# Designing a minibinder for D-ribose pyranase

The target, D-ribose pyranase: MRKGRLLNGPLSGLLGGLGHSDRIMVTDAGWPIPDHLKYDLCLTHGIPRLKDVFSVIASELVIERVIVDAEMRNYGPEVHAEILKVVTAQGNAAEIVVDHEEHHVFKHHADRVKGIVRTGECIPYCNLLIVAGLAFTPPADRMAV

The starting binder: GPTYSYDDLTEDERVRTRALRRRGAEMNGKATDEEIDAFVREQLSGYSPEAVDRIVNVFWQRFNLWRSLVAQ

Predicted starting complex, target first:
């Protein structure tokens, strides 16, 4: 058995293939996903929760930016708070850019992702875009301070 | 609202703001905002005045957002 928190083979393969600035989407149960992008974790209503899937991904991936579907704030404020707690729990939390985009803008990210991970989250608009960062320091990031 | 957004930065400028926010987080609760601002500007000596304005503006937006989130 693997030592880390991520045990799902297909999702491990997705995350292991990501480079700097690559994007993945993590969605509610209702998101229509093309088969070639589908990483379907949905078991039933509320299982797995968006926060749990995001937390496991974050334990395996350096995150540079999170774009939240802005309607989540209104439809699922508790889910939104849970997502922000996952971000603040990261060792690089101060470096992570958190943005919100209204759904009609947000949905177009689906055309430019490496994969779309479907959760069992049944509150509508509980969707995230995750932008992968670097695990090592580029020269411009190394300041003599 | 802010004059600049994260998307207005070049990739180099984005890398730089991440480094500055990491250092700002280490200074948080130990330095005043004025001291943090002076530190940030000191690190940008190789940038044009326009790039400094963008970087510092986005730095404070994101740094303040982070401070707000960790205070919750």
């Amino acid at each position: 058995m693997r030592k880390g928190r991520l045990l799902n083979g297909p999702l491990s393969g997705l995350l292991g293939g990501l480079g700097h600035s690559d994007r993945i989407m993590v969605t509610d149960a209702g998101w229509p996903i093309p088969d070639h992008l589908k990483y379907d974790l949905c078991l039933t209503h509320g299982i797995p929760r968006l926060k749990d899937v995001f937390s496991v991904i974050a334990s395996e991936l350096v995150i540079e930016r999170v774009i939240v579907d802005a309607e989540m704030r209104n439809y699922g404020p508790e889910v939104h708070a849970e997502i922000l707690k996952v971000v603040t729990a990261q060792g690089n939390a101060a470096e992570i850019v958190v943005d919100h985009e209204e759904h009609h803008v947000f949905k177009h990210h689906a055309d430019r992702v490496k994969g779309i991970v479907r959760t069992g989250e049944c509150i509508p608009y509980c969707n995230l875009l995750i932008v992968a960062g670097l695990a090592f320091t580029p020269p411009a990031d190394r300041m003599a301070v | 609202g802010p004059t600049y957004s994260y998307d207005d930065l070049t990739e180099d400028e984005r890398v730089r703001t991440r480094a500055l926010r990491r250092r700002g987080a280490e200074m948080n609760g130990k330095a005043t905002d004025e001291e943090i601002d002076a530190f940030v500007r000191e690190q940008l000596s190789g940038y044009s005045p326009e790039a400094v304005d963008r970087i510092v503006n986005v730095f404070w937006q994101r740094f303040n957002l982070w401070r707000s989130l960790v205070a919750q």

Every structure and binding effect described here is computed, not measured.

## Design 1: Y6E/R21L

The binder's Y6, in a loop, rests against target R65 and V97, while R21 in helix 1 hydrogen-bonds to the backbone of target A94 and E95. With Y6E/R21L on the binder, predicted binding is far below that of the start.

No reliable pose emerges. Losing the aromatic packing or placing a negative charge near target E64 may be costly, but the two substitutions cannot be judged separately.

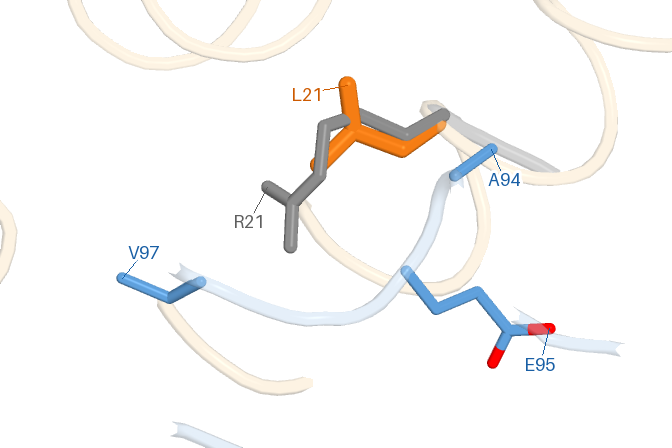
R21L laid onto the earlier pose, with the old side chain gray, the new one orange, and target A94, E95 and V97 blue. Dashes in these pictures mark polar contacts in a single prediction; the discussion ignores those that don't recur across predictions.

## Design 2: A19R/R23L

In binder helix 1, A19 touches target M143 and R23 touches target V145. According to the model, A19R/R23L probably impairs recognition of the target severely.

The binder has no clear placement. Arginine may be too bulky for the alanine's space, and leucine lacks the reach and polar tip of R23.

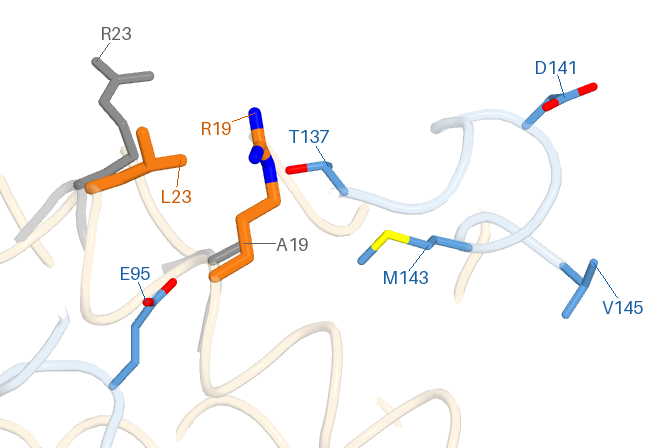
A19R/R23L with target E95, T137, D141, M143 and V145.

## Design 3: L65F

L65, in binder helix 3, only grazes target V98. With L65F, predicted affinity improves greatly over the start, making this the best design so far.

The phenylalanine settles against V98, while binder V70 loses contact with target T88. The larger ring plausibly covers this hydrophobic patch better, at least in the present sequence.

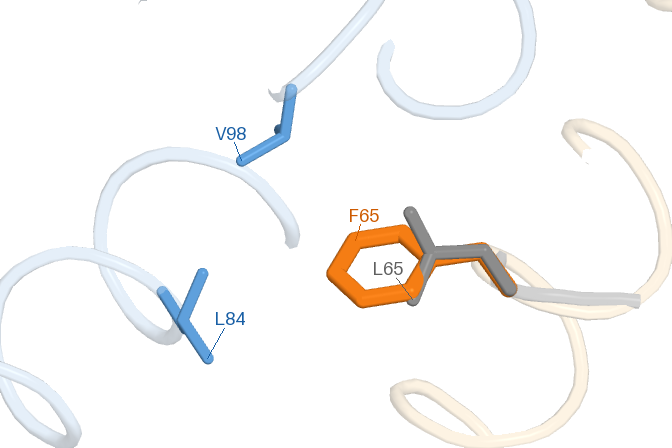
L65F with target L84 and V98.

## Design 4: R16I/Q43E/R62Q

Binder R16 (helix 1) and Q43 (helix 2) both touch target M143. R62 (helix 3) lies against target V97, hydrogen-bonds to the V98 backbone and forms a salt bridge with D99. R16I/Q43E/R62Q is predicted to leave the complex about as stable as before, and is not kept.

Q62 preserves the V97 and V98 contacts and hydrogen-bonds to D99, whereas I16 and E43 make no lasting contact. The pose shifts, and new hydrogen bonds, including one from binder Y6 to target E64, may offset the losses.

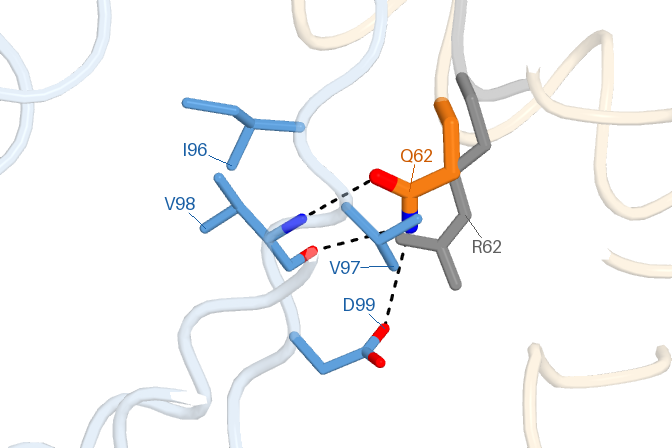
R62Q with target I96, V97, V98 and D99.

## Design 5: A19I/R22S/Q43L

Binder A19 and Q43 sit against target M143, and R22 in helix 1 forms a salt bridge with target E95 and a hydrogen bond with T137. The A19I/R22S/Q43L form is predicted to perform far worse than the best design so far.

The model finds no convincing pose. Serine is probably too short to replace the arginine's polar contacts, and isoleucine could crowd M143.

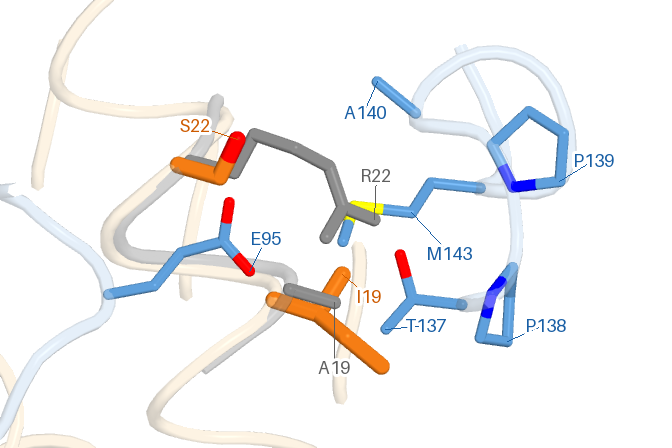
R22S and A19I overlaid on the earlier pose, with target residues including E95, T137 and M143.

## Design 6: D7Q/L69H

The binder's loop residue D7 forms a salt bridge with target R65, and L69 in helix 3 nestles against target L84 and T88. With D7Q/L69H present, the binder's hold is expected to loosen sharply.

There is no dependable structure to inspect. Removing a charge pair and making a hydrophobic contact more polar could each contribute.

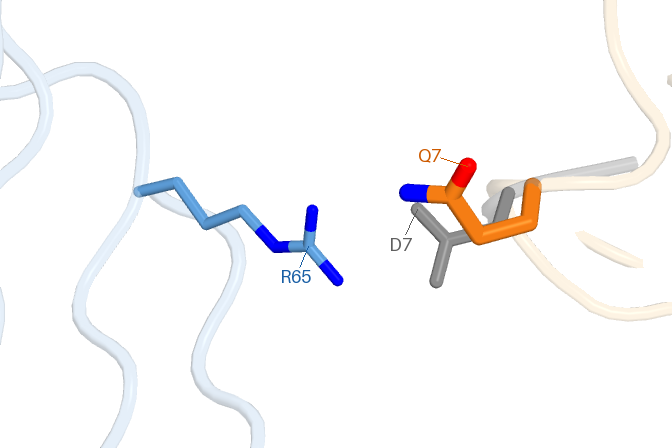
D7Q overlaid on the earlier pose, with target R65.

## Design 7: R62Q

This substitution now comes alone, replacing the binder arginine that contacts target V97, V98 and D99. With R62Q on the binder, predicted binding is roughly flat, so the best design so far stands.

Glutamine again keeps the packing and the backbone hydrogen bond, and trades the D99 salt bridge for a hydrogen bond. A positive charge therefore seems dispensable here.

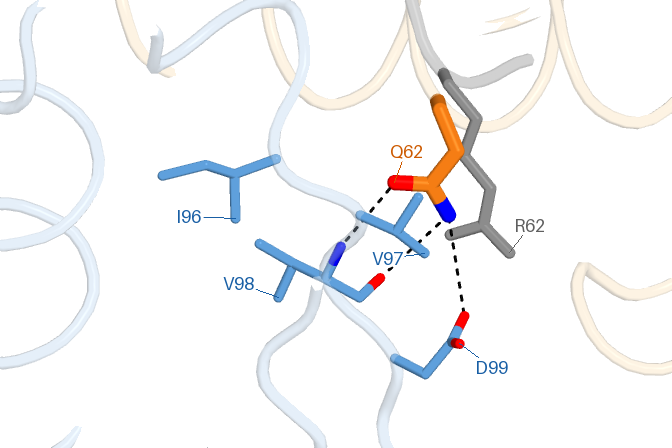
R62Q beside target residues I96 to D99.

## Design 8: R23M/F65D/L69E

Binder R23 now touches target M143 and hydrogen-bonds to the A140 backbone. Binder F65 meets target V98, and L69 meets target L84 and T88. Per the model, R23M/F65D/L69E probably does serious harm to recognition.

No trustworthy pose results. Carboxylates are costly to bury against a hydrophobic patch, which is a likely cause, though methionine also gives up the arginine's hydrogen bond.

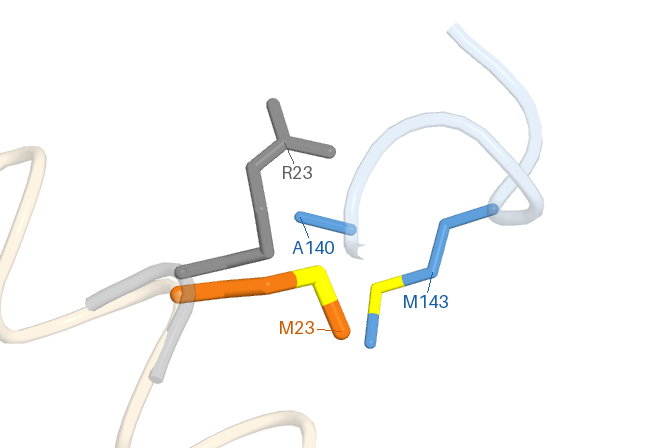
R23M overlaid on the earlier pose, with target A140 and M143.

## Design 9: R16K/A25M/E26M

Along binder helix 1, R16 touches target M143, A25 just brushes target A94, and E26 has no steady partner. With R16K/A25M/E26M, predicted affinity falls far below that of the best design so far.

The binder's placement becomes uncertain. Methionine at 25 might crowd A94, but the earlier contacts offer no clear explanation.

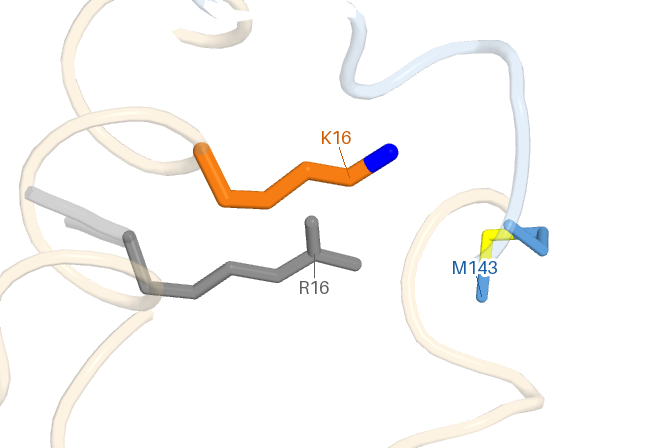
R16K with target M143.

## Design 10: R16M/R21K/R62Q

Binder R16 touches target M143, R21 bonds to the backbone of target A94 and E95, and R62 lies along target V97 to D99. R16M/R21K/R62Q is predicted to stabilize the complex, and all three substitutions are carried forward.

M16 reaches target V145, K21 hydrogen-bonds to the backbone of target A94 and I96, and Q62 behaves as before. Because R62Q alone is neutral, the gain probably involves position 16, position 21 or the combination.

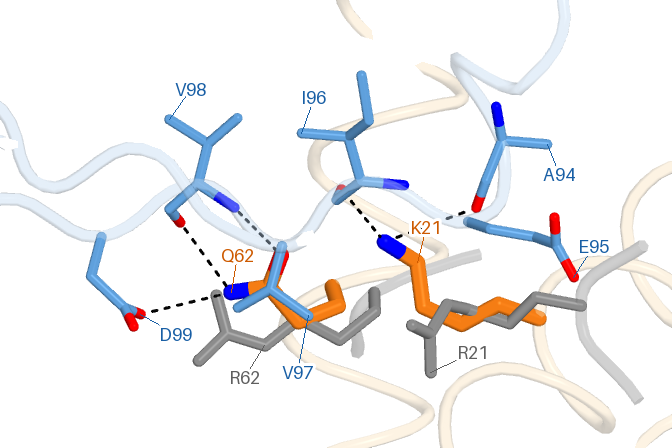
R62Q and R21K with target residues A94 to D99.

## Design 11: S5K/T17V

Neither the binder's loop residue S5 nor T17 in helix 1 contacts the target consistently. The S5K/T17V form is predicted to perform on a par with the best design so far, and is not kept.

The new side chains find no steady partners either, which probably explains why they matter so little.

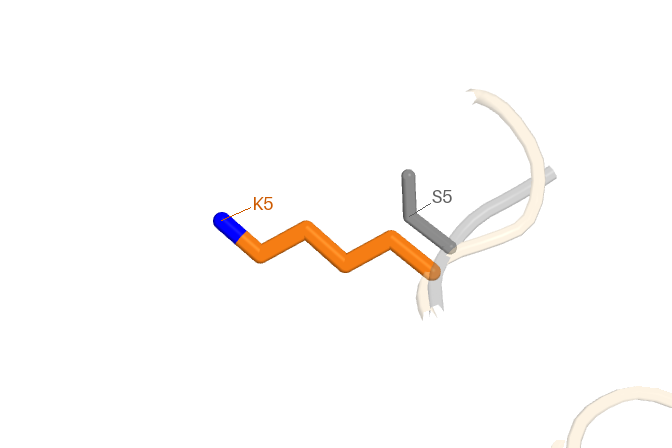
S5K, with no target residue near enough to draw.

## Design 12: L20A/K21G

In binder helix 1, L20 skims target V145, while K21 bonds to the backbone of target A94 and I96. With L20A/K21G present, the binder's hold is expected to tighten, and this becomes the best design so far.

A20 fits against target M143, and G21 hardly reaches A94. Binder D12 and V15 gain contact with target A140, and V15 also with P138, although Q62 loses its bond to target D99. Smaller side chains may let helix 1 sit more snugly against the target's C-terminal loop, outweighing the lost hydrogen bonds.

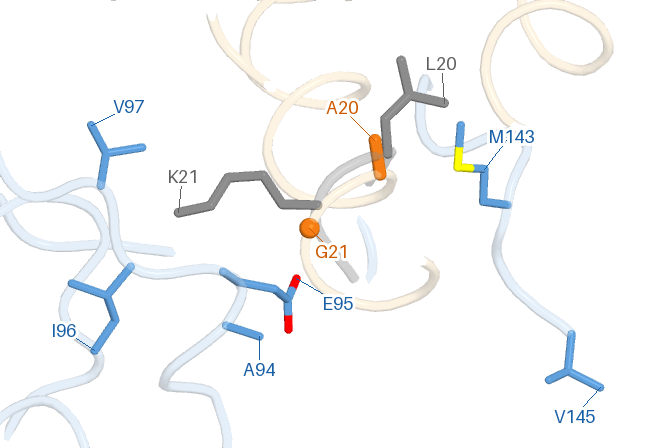
K21G and L20A with target residues including A94, I96, M143 and V145.

## Design 13: R23L

Binder R23 now leans on target M143 and hydrogen-bonds to its backbone. With R23L on the binder, predicted binding drops below that of the best design so far.

Leucine makes no lasting contact, and helix 1 also loses packing against target A140 and D141. The arginine appears to help hold this target loop in place.

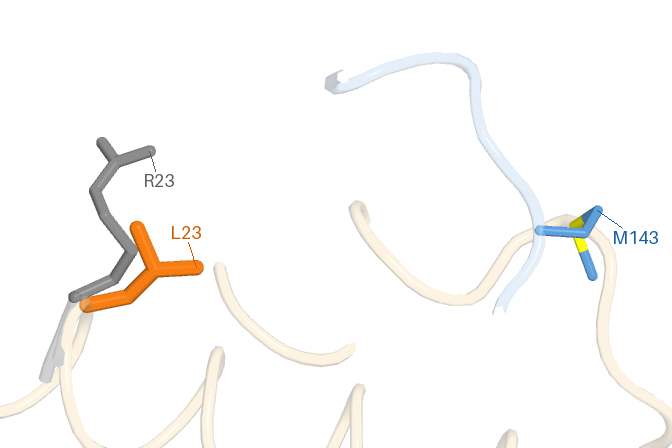
R23L with target M143.

## Design 14: R23E

The same binder arginine, with its contacts to target M143, becomes glutamate. The model suggests that R23E probably impairs recognition.

E23 fails to engage the target, and binder A20 and R22 lose their M143 contacts too. Polarity alone seems insufficient: glutamate is shorter and cannot donate a hydrogen bond to a backbone carbonyl.

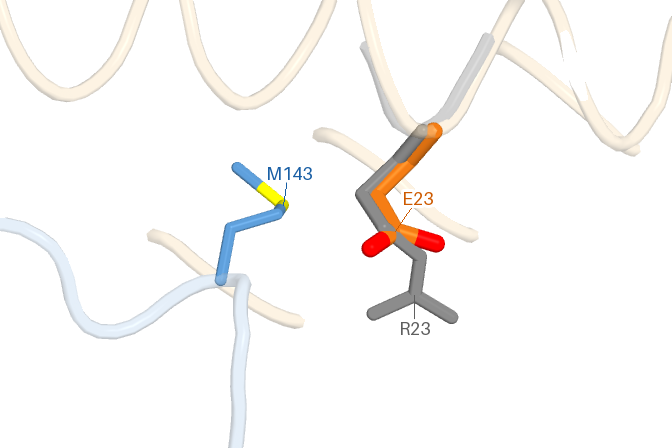
R23E with target M143.

## Design 15: M16L/A20I/W66V

Binder M16 now lies across target D141, R142 and M143, A20 touches target M143, and W66 in helix 3 touches target A94. With M16L/A20I/W66V, predicted affinity is greatly diminished relative to the best design so far.

The model cannot settle on a pose. Branched side chains may fit poorly around M143, and valine offers much less surface than tryptophan, but none of these effects is isolated.

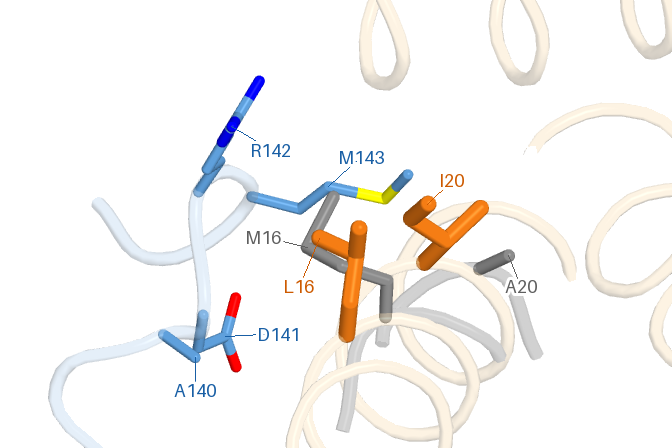
M16L and A20I overlaid on the earlier pose, with target residues A140 to M143.

## Design 16: F65L

Binder F65, now touching target L84, V98 and H100, reverts to leucine. F65L is predicted to leave the complex's stability about unchanged, and phenylalanine stays.

Leucine keeps only the V98 contact, but packs there properly, as it does not in the starting design. The intervening substitutions may have made the ring less important.

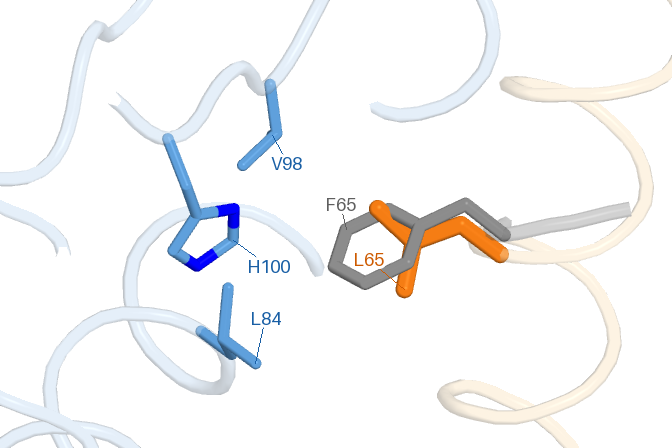
F65L with target L84, V98 and H100.

## Design 17: D12L/A19S

In binder helix 1, D12 rests on target A140 and A19 on target M143. The D12L/A19S form is predicted to perform worse than the best design so far.

S19 keeps the M143 contact and adds a hydrogen bond to target D141, but L12 scarcely meets A140. Binder V15 and Y47 lose contact with target A140 and R142, respectively. The new bond apparently does not repay the lost packing.

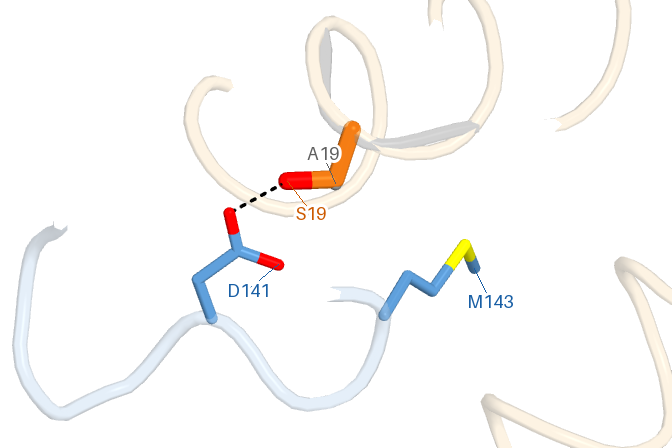
A19S with target D141 and M143.

## The best design overall

Design 12 comes out on top, with far better predicted binding than the start. It carries R16M/L20A/R21G/R62Q/L65F.

Its sequence: GPTYSYDDLTEDERVMTRAAGRRGAEMNGKATDEEIDAFVREQLSGYSPEAVDRIVNVFWQQFNFWRSLVAQ

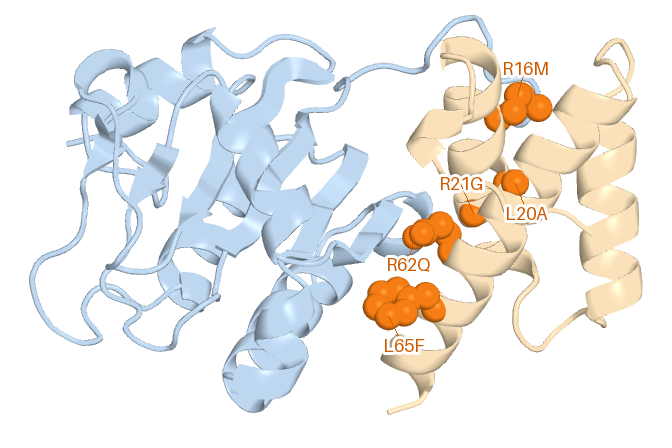
The final complex, with the target pale blue, the binder pale orange and side chains that differ from the start as orange spheres.

## What this target wants from a binder

At the target's loop from P138 to M143, the predictions favor close packing by binder helix 1: valine at 15, flexible methionine at 16 and small residues at 19 to 21. They also favor arginine at 23, which bonds to the target backbone and outperforms both leucine and glutamate. Binder R18 and R22 add salt bridges to target E64, E95 and D141.

Around target L84, T88, A94 and V98, the predictions favor hydrophobic side chains on helix 3: phenylalanine at 65 (leucine also serves in the final sequence), tryptophan at 66 and leucine at 69. Either glutamine or arginine at 62 supplies the bond to the V98 backbone. Binder Y6 and D7 provide an aromatic ring and a negative charge beside target R65.

The predictions disfavor bulk at binder positions 19 and 20, polar or acidic residues at 65 and 69, and removal of Y6, D7, R22 or W66. These warnings come from combined substitutions, so each position's share remains uncertain.